# Reading an antibody interface with an Mrr domain protein

The target is a type IV restriction endonuclease Mrr domain-containing protein from Eubacteriales, possibly just one domain of it: MYQFIRRLCTLYYLHMTMKRIDKLSGRAFERYLTIQFRHLGYRVKLTSYSHDYGADLVLRKWGKKTVVQAKRYERNVGIAAVQEVVGSIAYYKADNAMVVTNSNFTKSARNLAHRNEVELWGRKEIQKKFHIK

The starting binder is an antibody Fv: VH: DVQLQESGPSLVKPSQTLSLTCSVTGDSISSGFWSWIRKFPGNRLEYMGYVSGRGSTYYNPSLKSRISITRDTSKNQYYLDLNSVTTEDTATYYCANDRGDYWGQGTLVTVSA VL: DIVLTQSPATLSVTPGNSVSLSCRASQSIRSVLHWYQQKSHESPRLLIKYADTRESGIPSRFRGRGRGTRFRLSINSVETEDFGMYFCQQSRRLPKTFGGGTKLEIK

Here is the predicted structure of the unmutated complex.
Amino acid sequence: MYQFIRRLCTLYYLHMTMKRIDKLSGRAFERYLTIQFRHLGYRVKLTSYSHDYGADLVLRKWGKKTVVQAKRYERNVGIAAVQEVVGSIAYYKADNAMVVTNSNFTKSARNLAHRNEVELWGRKEIQKKFHIK
Amino acid sequence: DVQLQESGPSLVKPSQTLSLTCSVTGDSISSGFWSWIRKFPGNRLEYMGYVSGRGSTYYNPSLKSRISITRDTSKNQYYLDLNSVTTEDTATYYCANDRGDYWGQGTLVTVSA
Amino acid sequence: DIVLTQSPATLSVTPGNSVSLSCRASQSIRSVLHWYQQKSHESPRLLIKYADTRESGIPSRFRGRGRGTRFRLSINSVETEDFGMYFCQQSRRLPKTFGGGTKLEIK
């Protein structure tokens, strides 16, 4: 009974167009990513309501923990998002760190991410990974 | 502007509990991470631990469960309790936000009979 | 615990000259290494975060670089206000740890 409603909501999110994703609030984008990462086989914990800094989601798969900063922006994502997710690694005892956005990254953000082994998923990458039309 | 200030006794006897208060003004401690650091004679700095605005804690294992860090968001204060002190705990104690942007002025605590 | 080893222990320099301070980590800390200055009778002051990002209000003569296990802080054209202790600190893993410090003193 509750599973019927949950499945319908999941299907709605999994089939969102990029145009609709661009209109999500930041909080709604975090929920969208939660559904998408669960569909990819991750266990996902949403942390944005906890007032802890540096990570919006915590992902688990294959015994690895990944901290994620989620940015729903109209402009390119700068170094601050990368710094926040890197700073959160120790607090969550994470193995990996990511920043995921509907937009793209500045050169300085890409450089910092490279130096800190932070995985970046921009617009093109989420379209590919989540099969967005 | 954010300010932190330590307060508490400057002299503590061996085996007693060292108790310090950090008073924070200019920002709420209800979010973020709030830490204690100490500086021993000889310029060695040791990170002691933190309390988050939610009340979660981390303690340096070097302190062997002697440490407790608590907070009171209604007073905008957080606290250090260090049990069973010895003369080796003589140091200048600092409170700081965990990002390290803001530090108190430090308070020297001497452990002596 | 991650050990940070700073060298040299003391640097004597004439104002106007440039210096470089080293910090070595016992294991990779990526770029999660911060630099603090502490002058006599003052608390530590954050200078550089994440290896190379200056904190607001820090003069451009302070430059950080490095990643992995080897980091440096450079001060171009040292000014009299720059003398004091310098500490590196890592926050890649808990507990956070500090280096033993480098004393920058007037020659």

Binder residues are marked HC (heavy chain) or LC (light chain), and all others are the target's. Numbering runs sequentially along each chain, not by an antibody scheme.

The site combines a helical surface, including Q83, V86, A90, Y91, R115 and N116, with loop residues such as S50, Y53 and E117. The heavy chain lies near Y53, the light chain spans the helices, and both reach Y91.

Every structure and outcome here is computed, with nothing measured in the laboratory. Each design edits the working design, the best so far, and is compared with it.

## Design 1: LC L94Y

In CDR-L3, LC L94 rests against A90. Predicted binding is unchanged with tyrosine, so leucine stays. The ring keeps the A90 contact while hydrogen bonds shift elsewhere, suggesting that the extra bulk fits but adds little.

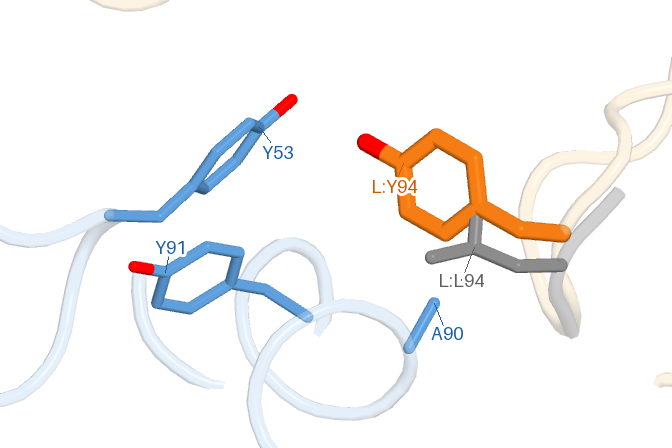
LC L94Y near target Y53, A90 and Y91, with the old side chain gray, the new one orange and target residues blue. These views use one predicted model apiece and draw its polar contacts as dashes; the description keeps to bonds found in a majority of the models.

## Design 2: HC R99K

HC R99, in CDR-H3, leans on Y53. The lysine variant scores level with the working design and is set aside. It trades Y53 for a salt bridge with E84, apparently an even exchange.

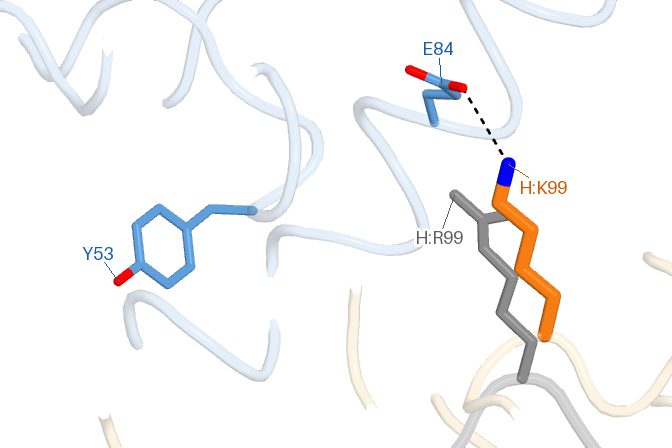
HC R99K with target Y53 and E84.

## Design 3: HC D98E, LC S31T, LC Y50F

HC D98 (CDR-H3) hydrogen-bonds to Y91, and the backbone of LC S31 (CDR-L1) to N116. LC Y50 (CDR-L2) touches Q83 and bonds to its backbone.

The modelled interface is no better or worse, and nothing is kept. Glutamate retains Y91, threonine adds a bond to N116, and phenylalanine gives up its hydrogen bond while spreading over V86 and G87. LC K96 also loses its bond to Y91, so gains and losses may cancel.

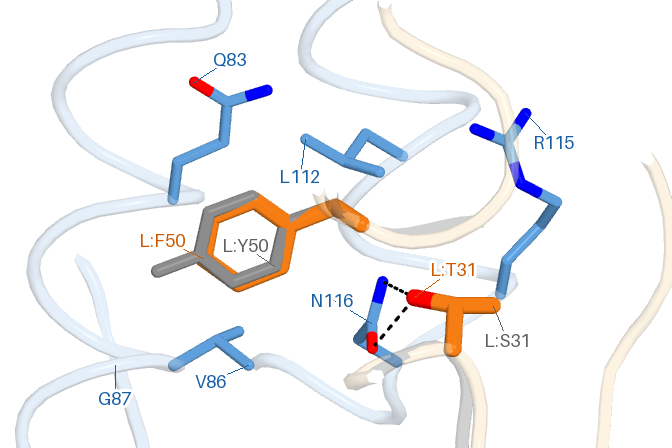
LC Y50F and LC S31T with target Q83, V86, G87, L112, R115 and N116.

## Design 4: HC S30N, HC Y50R, LC R30Q

HC S30 (CDR-H1) has no lasting target contact, whereas HC Y50 (CDR-H2) lies against Y91. LC R30 (CDR-L1) bonds to the N116 backbone and forms a salt bridge with E117.

Predicted binding is sharply reduced, and the edits are dropped. The antibody can no longer be placed reliably. Losing either the aromatic contact or the salt bridge could be responsible, but this design cannot separate them.

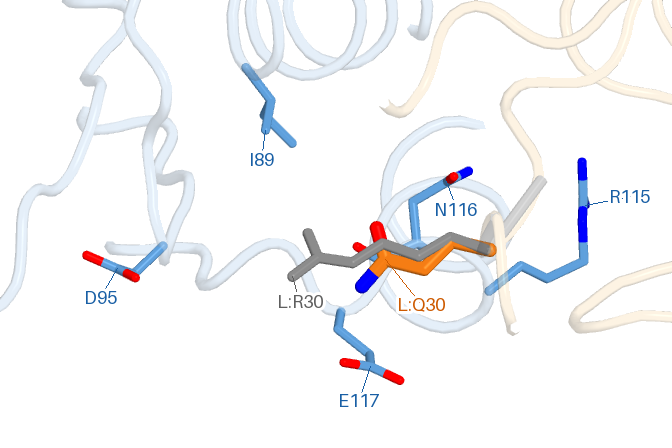
LC R30Q, laid onto the earlier design's pose, with target I89, D95, R115, N116 and E117.

## Design 5: LC R92Y

LC R92, in CDR-L3, only grazes I89, A90 and A94. With tyrosine the modelled interface improves, and this becomes the working design.

The ring settles on I89, a nonpolar side chain that probably suits it better than a charged group. Nearby, LC R30 and LC R93 gain hydrogen bonds to the backbones of E117 and A94, respectively, though HC R99 leaves Y53.

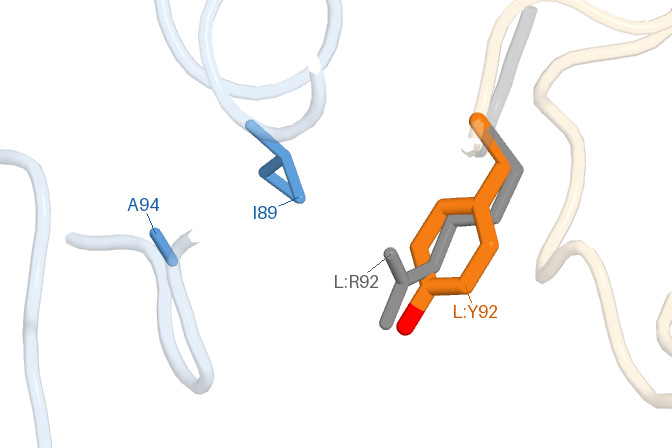
LC R92Y with target I89 and A94.

## Design 6: HC R54I

HC R54, in CDR-H2, just reaches S50. Isoleucine leaves predicted binding unchanged and is not adopted. It contacts H51 instead, and this edge of the site seems to accept either chemistry.

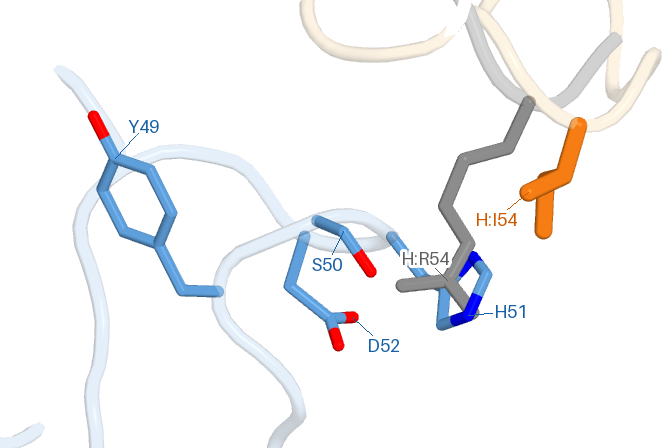
HC R54I with target Y49, S50, H51 and D52.

## Design 7: LC R30S

LC R30 now hydrogen-bonds to the backbones of D95, N116 and E117. The serine variant scores far below the working design and is discarded.

No dependable binding arrangement emerges. Arginine's long side chain can donate hydrogen bonds to several backbone carbonyls beside acidic residues, and serine probably lacks the reach and charge to substitute.

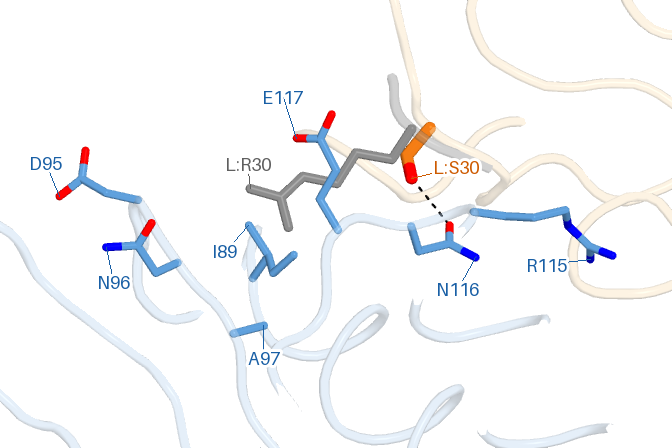
LC R30S with target I89, D95, N96, A97, R115, N116 and E117.

## Design 8: LC Y92D

LC Y92 covers I89. With aspartate the modelled interface deteriorates severely, so tyrosine remains.

The docking becomes uncertain. Lost ring contact alone is an unlikely explanation, since arginine was tolerated here. A short, negative side chain may be costly beside nonpolar I89 and near acidic D95 and E117.

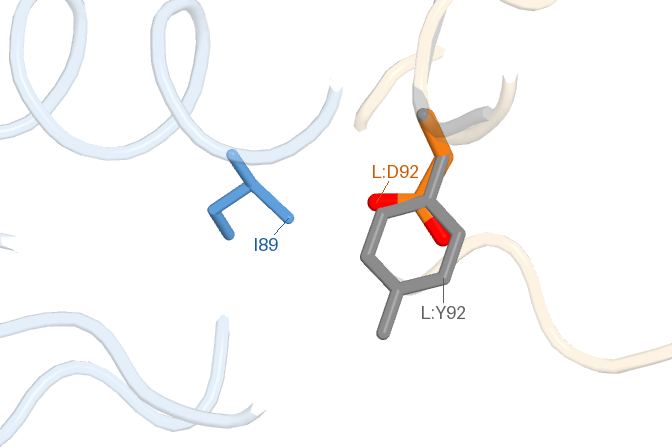
LC Y92D, laid onto the earlier design's pose, with target I89.

## Design 9: HC S31N, HC D98E

HC S31 (CDR-H1) brushes D52, and HC D98 bonds to Y91. Predicted binding holds steady, and neither edit is kept. Asparagine finds no stable partner, while glutamate preserves the Y91 bond as LC K96 again loses its own. Either acid seems to serve.

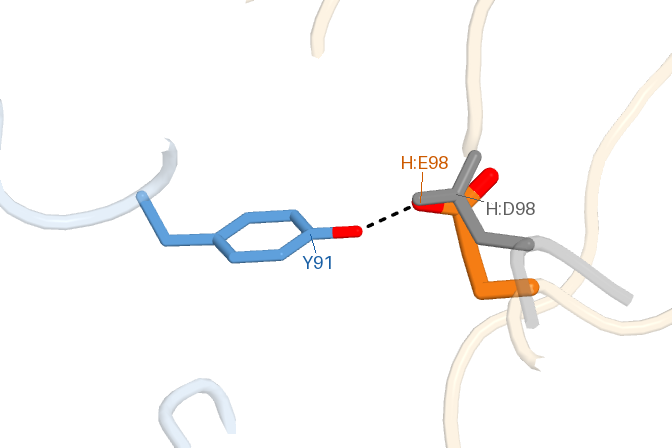
HC D98E with target Y91.

## Design 10: HC S52N, LC S91K, LC R93S

HC S52 (CDR-H2) lightly touches D52, and LC S91 (CDR-L3) is similarly marginal at A90. LC R93 (CDR-L3) bonds to the A94 backbone.

This combination scores below the working design and is dropped. Lysine gains a bond to Y53, but asparagine makes no consistent contact, serine loses the A94 bond, and LC Y50 slips off V86. These losses may outweigh the gain, though no single edit can be blamed.

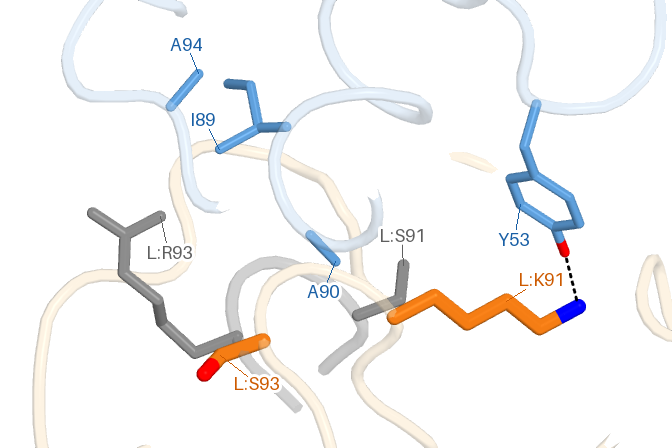
LC R93S and LC S91K with target Y53, I89, A90 and A94.

## Design 11: LC V32I

LC V32, in CDR-L1, sits against V86. Isoleucine makes no appreciable difference to predicted binding, so valine stays. The V86 contact persists amid small shifts elsewhere, and the added carbon apparently contributes little.

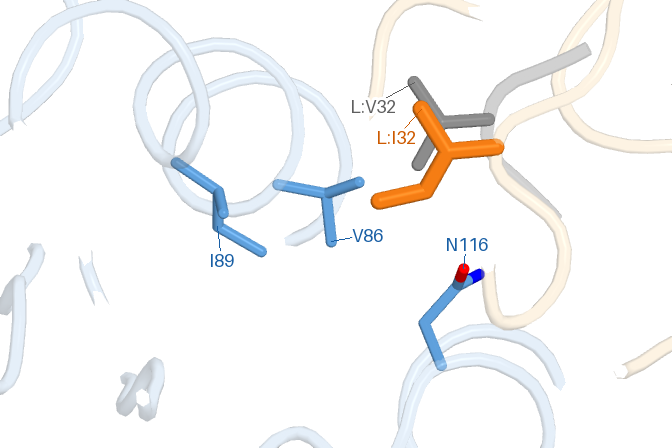
LC V32I with target V86, I89 and N116.

## Design 12: HC G53Y, LC T53N, LC R93L

HC G53 (CDR-H2) skims D52, LC T53 (CDR-L2) hydrogen-bonds to Q83, and LC R93 holds the A94 backbone.

Predicted binding is greatly reduced, and all are rejected. The complex has no trustworthy arrangement to inspect. A ring replacing glycine could crowd the D52 loop, and leucine has no side-chain donor for A94, but the cause remains unresolved.

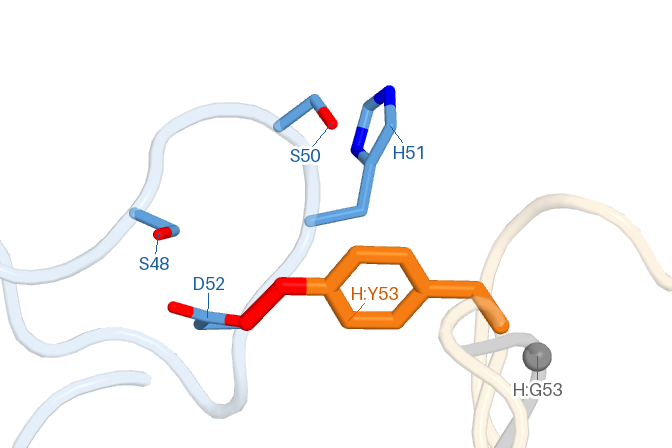
HC G53Y with target S48, S50, H51 and D52.

## Design 13: HC F33V, LC S31A

HC F33, in CDR-H1, contacts D52, Y53 and Y91, while LC S31 bonds to N116 through its backbone. The modelled interface improves, and both edits enter the working design.

Valine keeps Y53 and Y91. HC Y50 now bonds to Y53 and HC S52 to D52, perhaps because the smaller neighbor lets that loop approach. Alanine retains the backbone bond and touches R115. The light chain loses bonds to Q83, Y91 and the E117 backbone, and neither edit can claim the net gain alone.

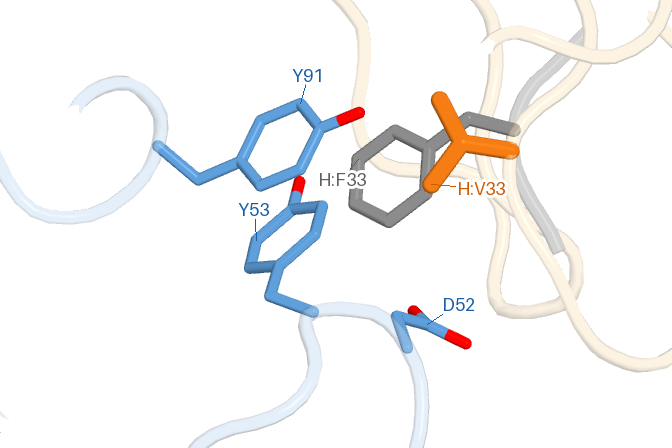
HC F33V with target D52, Y53 and Y91.

## Design 14: HC D98E, LC T53L, LC K96F

HC D98 bonds to Y91. LC T53 now makes only glancing contact with I79 and Q83, as LC K96 (CDR-L3) does with Y91. Predicted binding is improved, and all three edits are carried forward.

Leucine nestles against I79 and L112, and phenylalanine against A90 and Y91, while glutamate loses the Y91 bond. LC Y50 also gains contact with L112 and a backbone bond to R115. Better nonpolar coverage is the likely reason, although no edit is isolated.

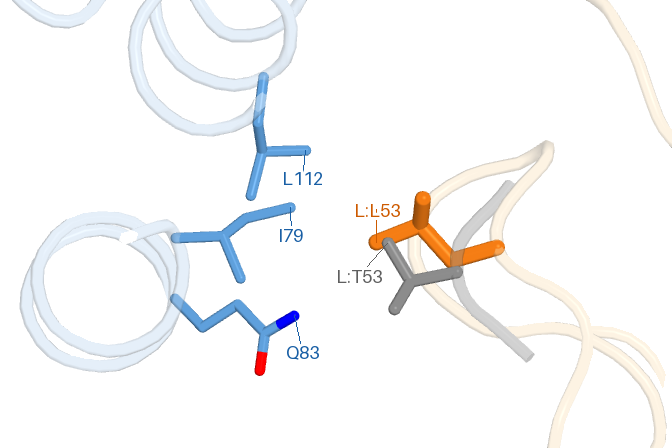
LC T53L with target I79, Q83 and L112.

## Design 15: LC R30T

LC R30 bonds to the D95 and N116 backbones and pairs with the charge of E117. With threonine the modelled interface deteriorates, so arginine stays.

Threonine still bonds to N116 and touches E117, and LC G66 gains a backbone bond to R115. The D95 bond and salt bridge disappear, again suggesting that length and charge matter.

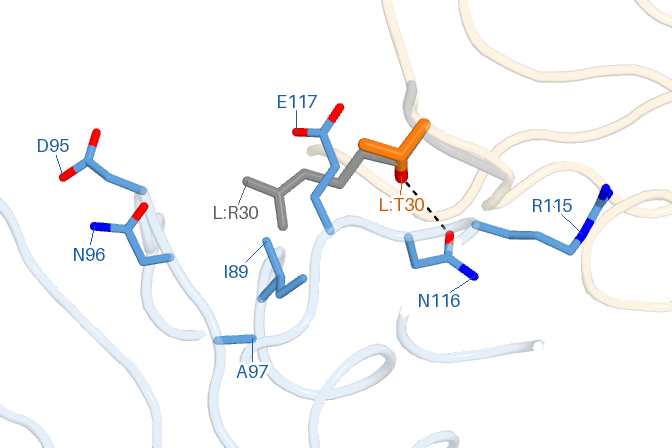
LC R30T with target I89, D95, N96, A97, R115, N116 and E117.

## What this target asks of a binder

The best overall is design 14, which scores far above the start and has a confidently modelled interface. It carries HC F33V and D98E, with LC S31A, T53L, R92Y and K96F: VH: DVQLQESGPSLVKPSQTLSLTCSVTGDSISSGVWSWIRKFPGNRLEYMGYVSGRGSTYYNPSLKSRISITRDTSKNQYYLDLNSVTTEDTATYYCANERGDYWGQGTLVTVSA VL: DIVLTQSPATLSVTPGNSVSLSCRASQSIRAVLHWYQQKSHESPRLLIKYADLRESGIPSRFRGRGRGTRFRLSINSVETEDFGMYFCQQSYRLPFTFGGGTKLEIK

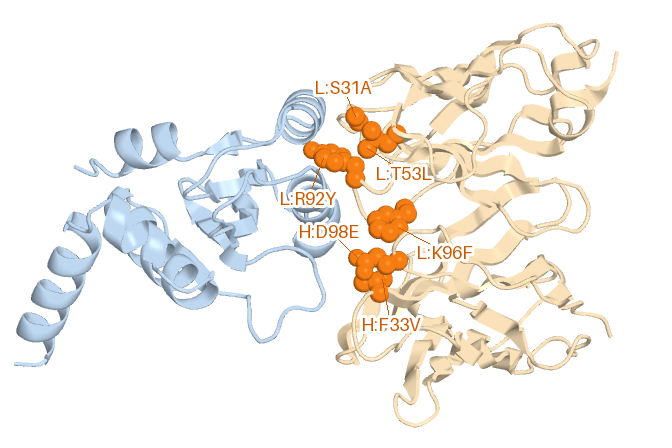
The whole final complex, with the target pale blue, the binder pale orange and side chains that differ from the start as orange spheres.

The predictions favor arginine at LC 30, reaching D95, N116 and E117, and tyrosine at LC 92 over I89. These preferences have direct support from single edits.

Combined edits favor nonpolar side chains on the helices: leucine at LC 53 for I79 and L112, and phenylalanine at LC 96 for A90 and Y91. They also favor alanine at LC 31 and a compact valine at HC 33, with HC Y50 and HC S52 bonding to Y53 and D52. LC Y50 on Q83, LC D52 paired with R115 and LC R93 on A94 complete the modelled interface, though none is tested alone.

The predictions tolerate some variation at HC 54, HC 99, LC 32 and LC 94. They argue against short polar residues at LC 30 and aspartate at LC 92 and, less certainly, against arginine at HC 50, bulk at HC 53 and removing LC R93.